# Mutating a nanobody against a HicA family toxin

The target was a HicA family toxin from a type II toxin-antitoxin system of an unclassified Planctomycetota bacterium. Its site comprised strands, adjoining loops and a helical face, combining hydrophobic and charged side chains.

Target sequence: MAERVPFGLVLELLESHGWRLQRIVQPYRIFTKGRELPILIPVEDKMVSTVYVDKIERILRTEGESE

Starting nanobody (VHH): EVQLVESGGGLVQPGGSLRLSCAASGRTSSIDAFAWFRQAPGQEREFVAGILTSGDYPLYADSVRGRFTNSRDNSKNTLYLQMNSLRAEDTAVYYCAAVRKLGLFIAHLLEEVDYWGQGTLVTVSS

Predicted complex (target, then binder):
Amino acid sequence: MAERVPFGLVLELLESHGWRLQRIVQPYRIFTKGRELPILIPVEDKMVSTVYVDKIERILRTEGESE
Amino acid sequence: EVQLVESGGGLVQPGGSLRLSCAASGRTSSIDAFAWFRQAPGQEREFVAGILTSGDYPLYADSVRGRFTNSRDNSKNTLYLQMNSLRAEDTAVYYCAAVRKLGLFIAHLLEEVDYWGQGTLVTVSS
Repeated sequence: MAERVPFGLVLELLESHGWRLQRIVQPYRIFTKGRELPILIPVEDKMVSTVYVDKIERILRTEGESE
Repeated sequence: EVQLVESGGGLVQPGGSLRLSCAASGRTSSIDAFAWFRQAPGQEREFVAGILTSGDYPLYADSVRGRFTNSRDNSKNTLYLQMNSLRAEDTAVYYCAAVRKLGLFIAHLLEEVDYWGQGTLVTVSS
């Protein structure tokens, strides 16, 4: 069973890596950072699937190592 | 299946304009995004512009922002890429692409493409 977390936690995670919420195009919350291509977060009932959170954390960790 | 057919490529001088078209047919109702990629000789395909079918929201690579405009005509199931202020570095084969299920990172969109067109050549040269 896939768990979900409140979008607020995902927002804090992305903001801590320099991403900012730029726009909502349902079901996506669209995040931007400088010249980077966007990140699109599907949100349902103010919740985000843990599958997406795990992917975000993994990729953001790698991005931080490269910077 | 989805079929994509590009047209509109050609030879143009620097500073000129071209409009690319991509006719989509087949089961297009299940597509989350359409995109344009380009590939110059010896280079990897790179994202140029995209459009989310939810809300027709356009996305642009930084190198083309302000010069290229992506749009979709729902009645003809056709995508357009208006390319203005063309430069030599825009020379490439341009590909239309369709993505059934969009992932989280547009930077990884290339790996999510399900359908490709044949490509149309754009040459920007004096």

Residues are numbered sequentially along each chain, without an antibody numbering scheme. All structures and binding outcomes were computed rather than measured.

The binder's CDR3 lay along the target's Pro38–Leu40 stretch and against the helix bearing Ile56 and Ile59, while CDR2 covered the target's Val25, Tyr28 and Ile30. Mutations are always in the binder. Each mutant was compared with the reference, the best design so far, initially the starting nanobody.

## Tyr57Arg+Leu102Tyr+His108Phe

The model predicted greatly impaired binding. In the reference, binder Tyr57 lay on target Arg23, Val25 and Ile30, Leu102 on target Tyr28 and Leu40, and His108 on target Ile59. An arginine beside target Arg23 may have been repelled, but no reliable complex emerged, and the three effects could not be separated.

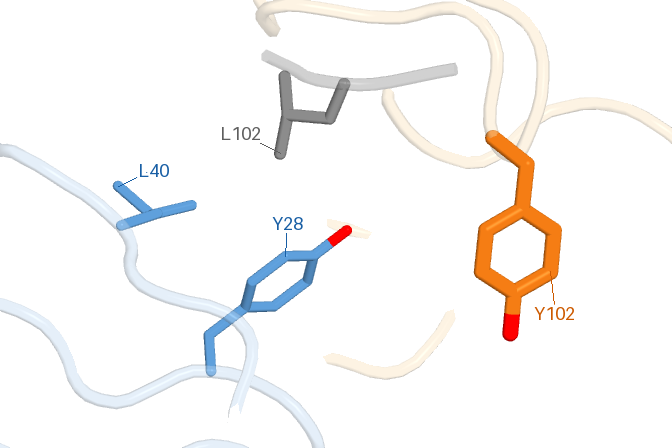
Leu102Tyr overlaid on the earlier pose near target Tyr28 and Leu40, with the old side chain gray, the new one orange and target residues blue. Here and below, any dashes link polar atoms that lie close in one sampled model; the description keeps to bonds found in a majority of the models.

## Ile106Val

With this mutation, the binder was expected to bind less well. Valine kept isoleucine's contacts with target Leu37, Pro38 and Leu40, including the backbone hydrogen bond to Pro38. Being one carbon smaller, it perhaps filled this hydrophobic patch less completely.

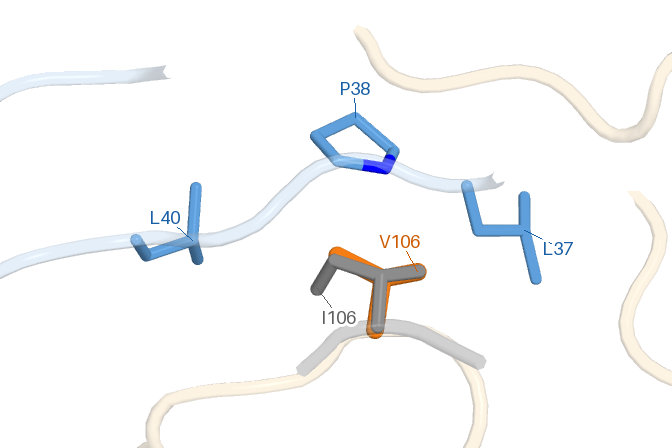
Ile106Val beside target Leu37, Pro38 and Leu40.

## Leu102Arg

In simulations, this mutant was predicted to bind less favorably than the reference. Leucine had rested on target Tyr28 and Leu40, whereas arginine found no lasting partner. Binder Asp32 and Leu52 gained contacts, but binder Leu104 and Ile106 lost their backbone hydrogen bonds to the target, suggesting that the long, charged side chain unsettled CDR3.

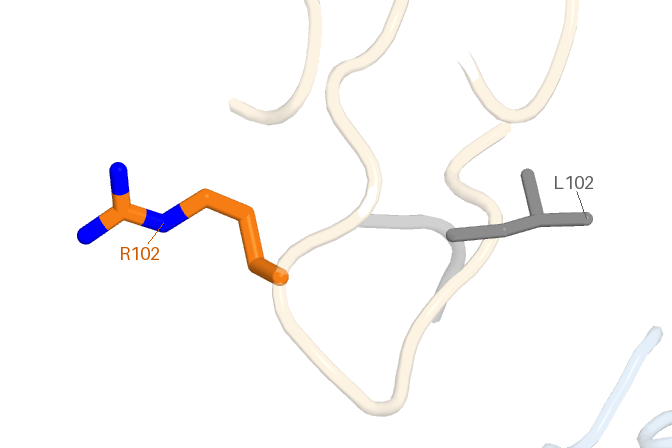
Leu102Arg, with the old binder overlaid on the new pose and no target residue near enough to draw.

## Ser54Gly

The glycine form performed worse than the reference in the predictions. The CDR2 serine had hydrogen-bonded to the backbone of target Gln26, while glycine only grazed target Val25. New contacts from binder Asp32 to target Tyr28 and binder Leu52 to target Val25 apparently did not make up for the missing hydroxyl.

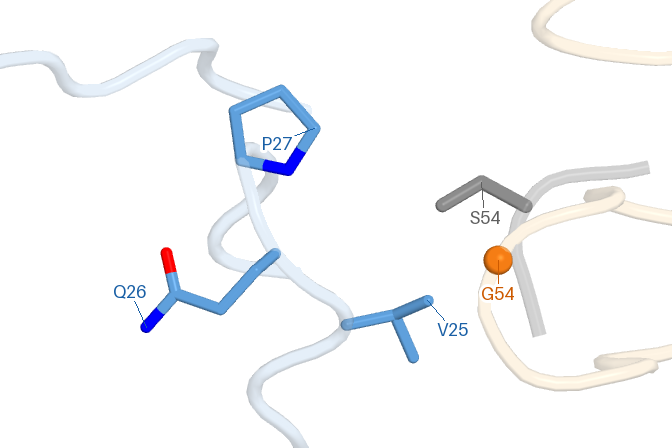
Ser54Gly near target Val25, Gln26 and Pro27.

## Asp32Glu+Phe105Leu+Ile106Val

Predicted affinity fell sharply, and the model could not place the binder with confidence. Binder Asp32 had only brushed target Tyr28, but Phe105 had sat against target Ile39, Ile56 and Ile59. Shrinking it alongside the already unfavorable Ile106Val may have removed too much hydrophobic bulk.

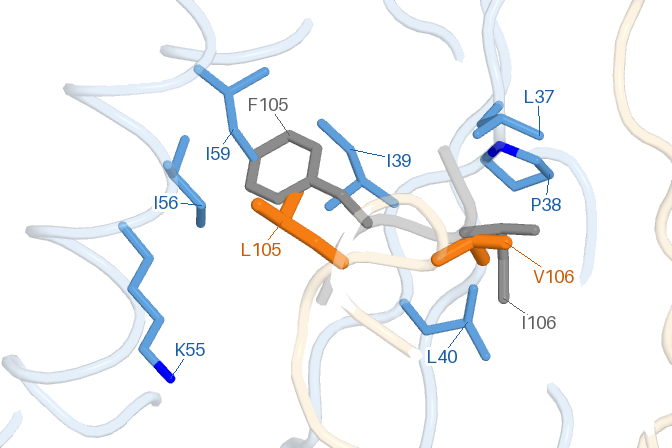
Phe105Leu and Ile106Val among target Leu37, Pro38, Ile39, Leu40, Ile56 and Ile59.

## Leu52Pro+Phe105Leu+Ala107Val

The computed result was severely impaired binding, with no dependable pose. Binder Leu52 had contacted target Tyr28 and Leu40, and Ala107 had touched target Leu37. Phe105Leu, shared with the previous mutant, was a plausible cause but was never tested alone.

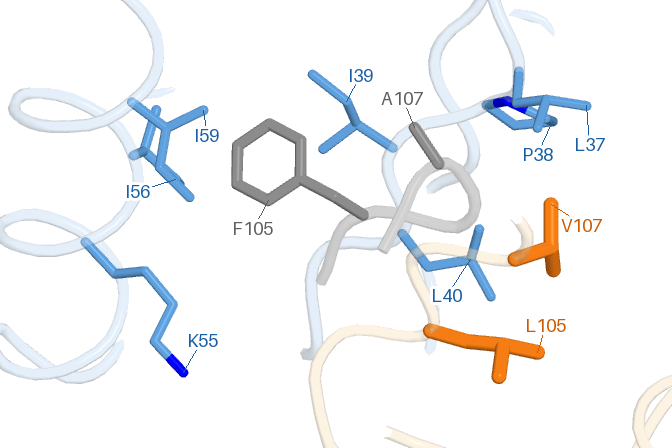
Phe105Leu and Ala107Val overlaid on the earlier pose, near target Leu37, Ile39, Ile56 and Ile59.

## Ser54Leu+Gly103Met+Phe105Trp

Given these mutations, the binder was expected to bind far worse. They removed the hydroxyl that bonded to target Gln26, added bulk where glycine had skimmed target Leu40, and enlarged the ring facing the target's isoleucines. Crowding was possible, though no trustworthy pose was available to show it.

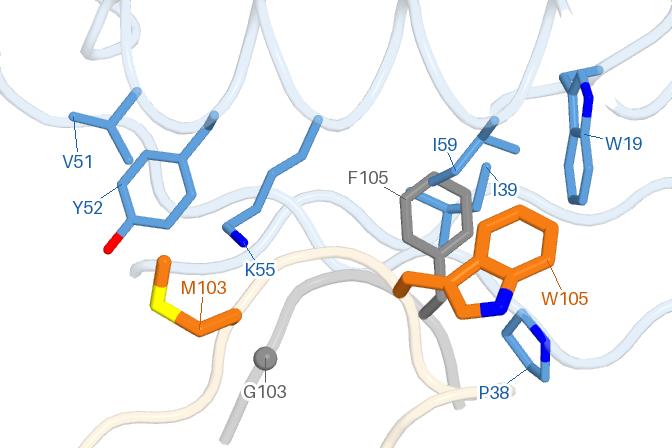
Phe105Trp and Gly103Met near target Trp19, Ile39, Tyr52, Lys55 and Ile59.

## Ala107Arg

The simulated mutant was predicted to bind more favorably and became the reference. Alanine had reached only target Leu37, while arginine kept that contact and extended to target Ile59. Its long aliphatic stem probably covered more hydrophobic surface, and nearby target Glu36 may have suited its charge.

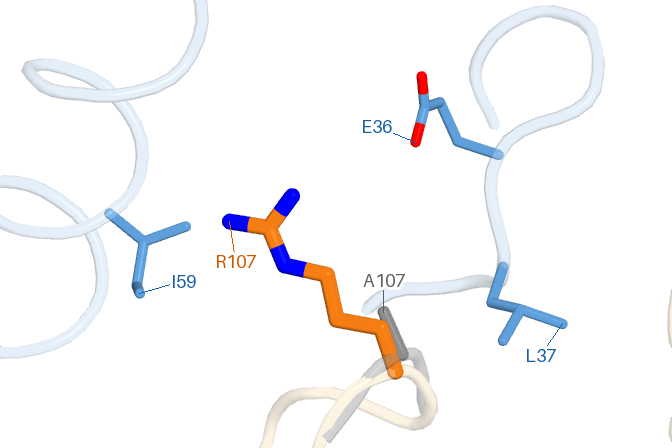
Ala107Arg beside target Glu36, Leu37 and Ile59.

## Leu59Ile

This form outperformed the reference in the predictions and was carried forward. The CDR2 leucine had hardly reached target Pro38, but isoleucine settled against it, presumably because branching nearer the backbone placed a methyl group better. Binder Asp32 also gained a hydrogen bond to target Tyr28.

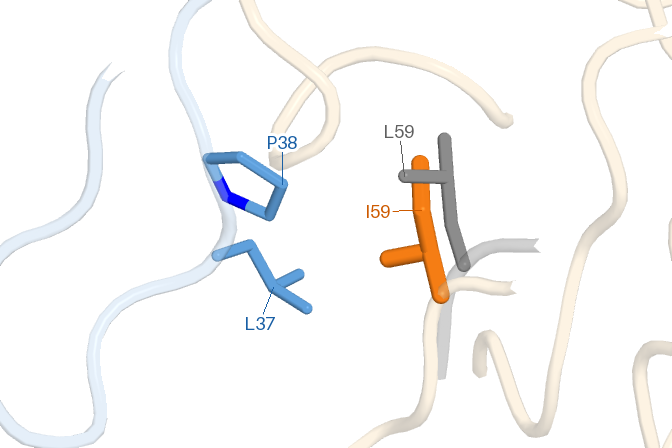
Leu59Ile beside target Leu37 and Pro38.

## Leu102Ile

Modelled affinity declined, and the mutation was dropped. Leucine in this reference touched target Tyr28, whereas isoleucine touched target Leu40 instead. Since both side chains are hydrophobic and equal in size, shape seemed to matter, perhaps through contact with the tyrosine ring.

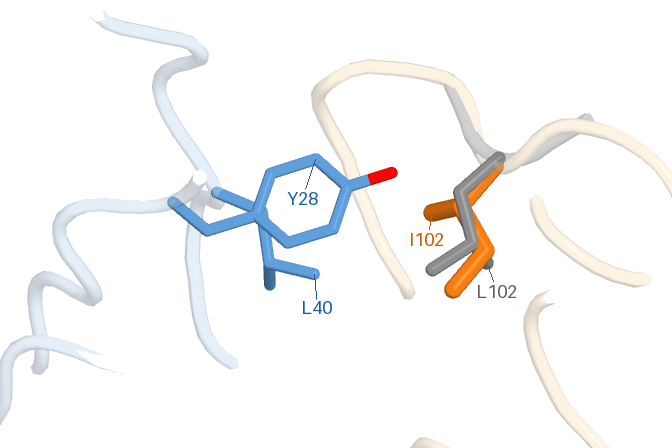
Leu102Ile near target Tyr28 and Leu40.

## Ala33Leu+Leu102Pro+Leu104Gly

The model predicted improved binding, making this mutant the reference. Binder Leu33 lightly touched target Leu40, where alanine had made no steady contact, and Pro102 engaged both target Tyr28 and Leu40. Gly104 gave up leucine's packing on target Pro42, Tyr52, Lys55 and Ile56 but kept the backbone hydrogen bond to Leu40. Binder Asp32 and Leu52 also gained packing on target Tyr28. A rigid proline and a flexible glycine may have reseated the loop, although no single mutation could be credited.

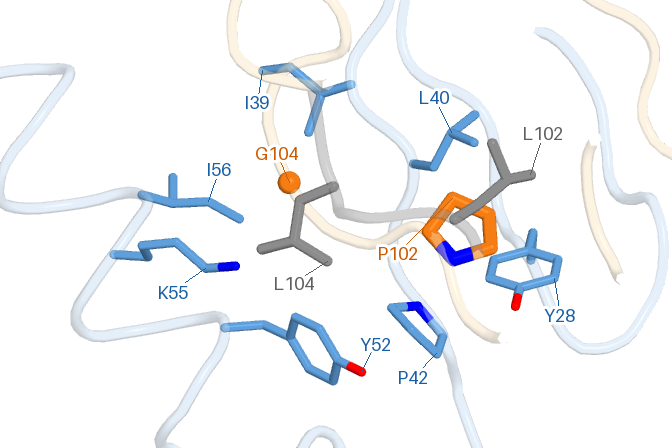
Leu104Gly and Leu102Pro near target Tyr28, Leu40, Pro42, Tyr52, Lys55 and Ile56.

## Leu52Trp+Gly55Arg+Gly103Ser

With these mutations, much weaker binding was expected, and no convincing complex formed. Binder Leu52 had nestled among target Val25, Tyr28, Ile30 and Leu40, Gly55 had grazed target Val25, and the Gly103 backbone had hydrogen-bonded to target Lys55. All three replacements added bulk, so any could have obstructed the fit.

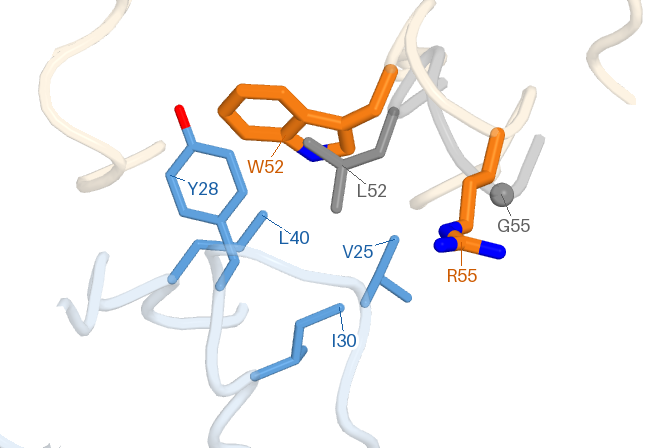
Leu52Trp and Gly55Arg near target Val25, Tyr28, Ile30 and Leu40.

## Ile106Leu

In simulations, this mutant was predicted to bind about as favorably as the reference, which was retained. Leucine preserved the packing on target Leu37, Pro38 and Leu40 and the backbone bond to Pro38. Taken with the valine result, this suggested that volume mattered more here than branching.

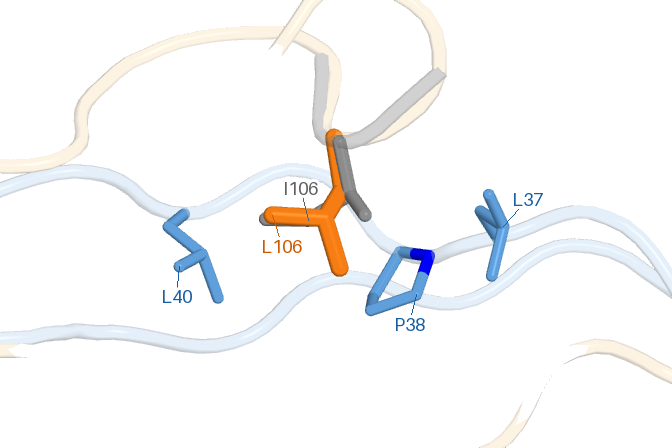
Ile106Leu beside target Leu37, Pro38 and Leu40.

## Lys101Arg

The arginine form was predicted to perform on a par with the reference and was not kept. Lysine had made glancing contact with target Tyr28 and Tyr52, while arginine formed a salt bridge with target Glu44. Ion pairs at an interface's edge often gain little over solvation by water, which may have applied here.

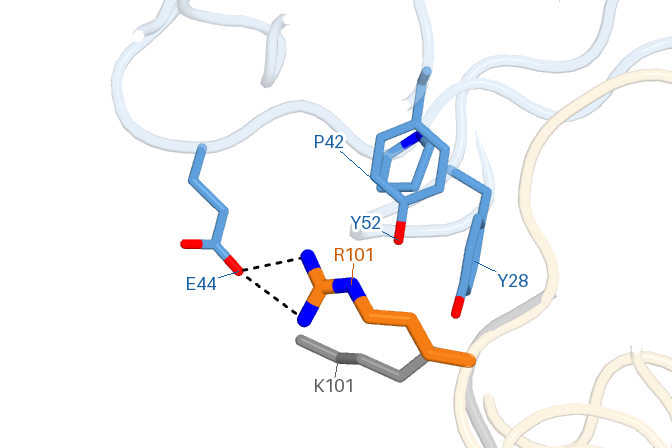
Lys101Arg near target Tyr28, Pro42, Glu44 and Tyr52.

## Leu52Pro

Predicted affinity stayed about level, so the reference stood. Proline traded leucine's packing on target Val25, Tyr28, Ile30 and Leu40 for a faint touch on Val25, and binder Tyr57 lost its own contact with that valine. The contacts did not explain this tolerance.

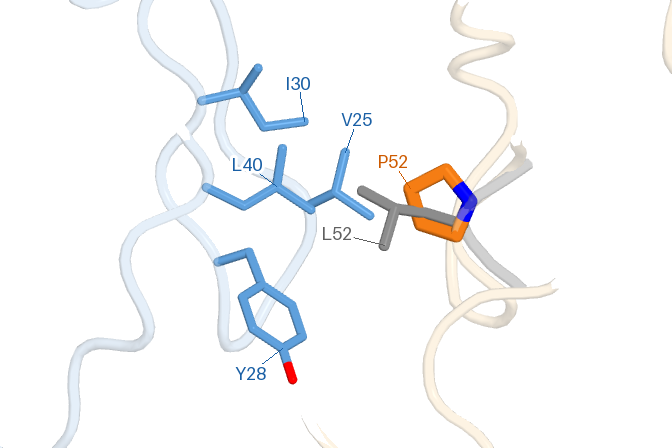
Leu52Pro near target Val25, Tyr28, Ile30 and Leu40.

## Gly104Ala

The computed outcome was impaired binding. Alanine kept the backbone bond to target Leu40 and added packing on target Ile56, but binder Gly103 lost its hydrogen bond to target Lys55, and binder Phe105 lost contact with target Trp19. Because leucine had fitted here earlier, the preference for glycine may have been specific to the Pro102 loop.

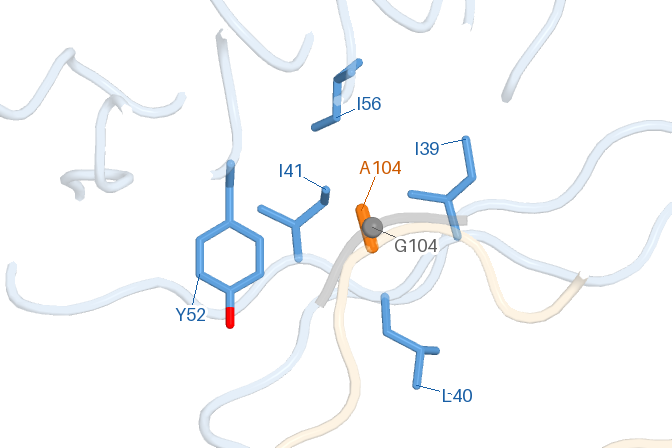
Gly104Ala near target Ile39, Leu40, Ile41, Tyr52 and Ile56.

## The resulting design

The best design carried Ala33Leu+Leu59Ile+Leu102Pro+Leu104Gly+Ala107Arg. It was predicted to bind far better than the starting nanobody, with a confidently modelled interface.

Final sequence: EVQLVESGGGLVQPGGSLRLSCAASGRTSSIDLFAWFRQAPGQEREFVAGILTSGDYPIYADSVRGRFTNSRDNSKNTLYLQMNSLRAEDTAVYYCAAVRKPGGFIRHLLEEVDYWGQGTLVTVSS

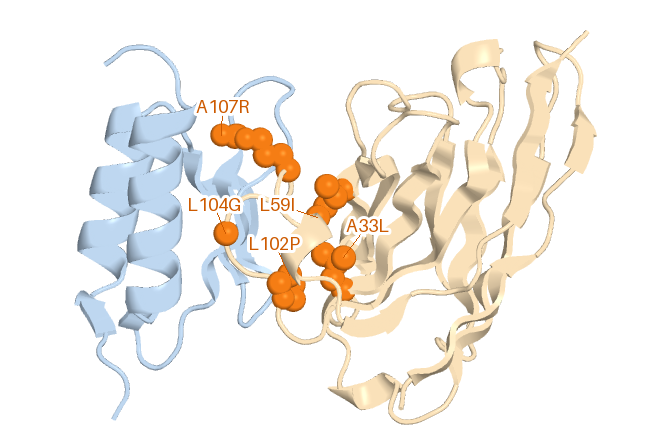
The whole final complex, with the target pale blue, the binder pale orange and side chains that differ from the start as orange spheres.

## What the target wanted from a binder

The predictions favored a CDR3 whose backbone paired with target Leu40 and Pro38 through binder positions 104 and 106. Binder Phe105 lay among target Trp19, Ile39, Ile56, Ile59 and Leu60, and position 106 needed a hydrophobe the size of isoleucine or leucine. The best loop had proline at 102, against target Tyr28 and Leu40, followed by two glycines.

Arginine was favored at binder position 107, ultimately forming salt bridges with target Glu36 and Glu63. Binder Asp62 and Glu112 paired with target Arg35 and Lys55, though neither was varied. In CDR2, the predictions favored a hydroxyl at 54 for the target's Gln26 backbone and isoleucine at 59 against target Pro38, while position 52 tolerated proline.

The mutations to avoid were arginine or isoleucine at binder position 102, glycine at 54, valine at 106, and alanine at 104 in the proline-containing loop. Every mutant that replaced Phe105, Gly103 or Tyr57 was predicted to bind far worse, but each carried other mutations, so the case for preserving those residues remained indirect.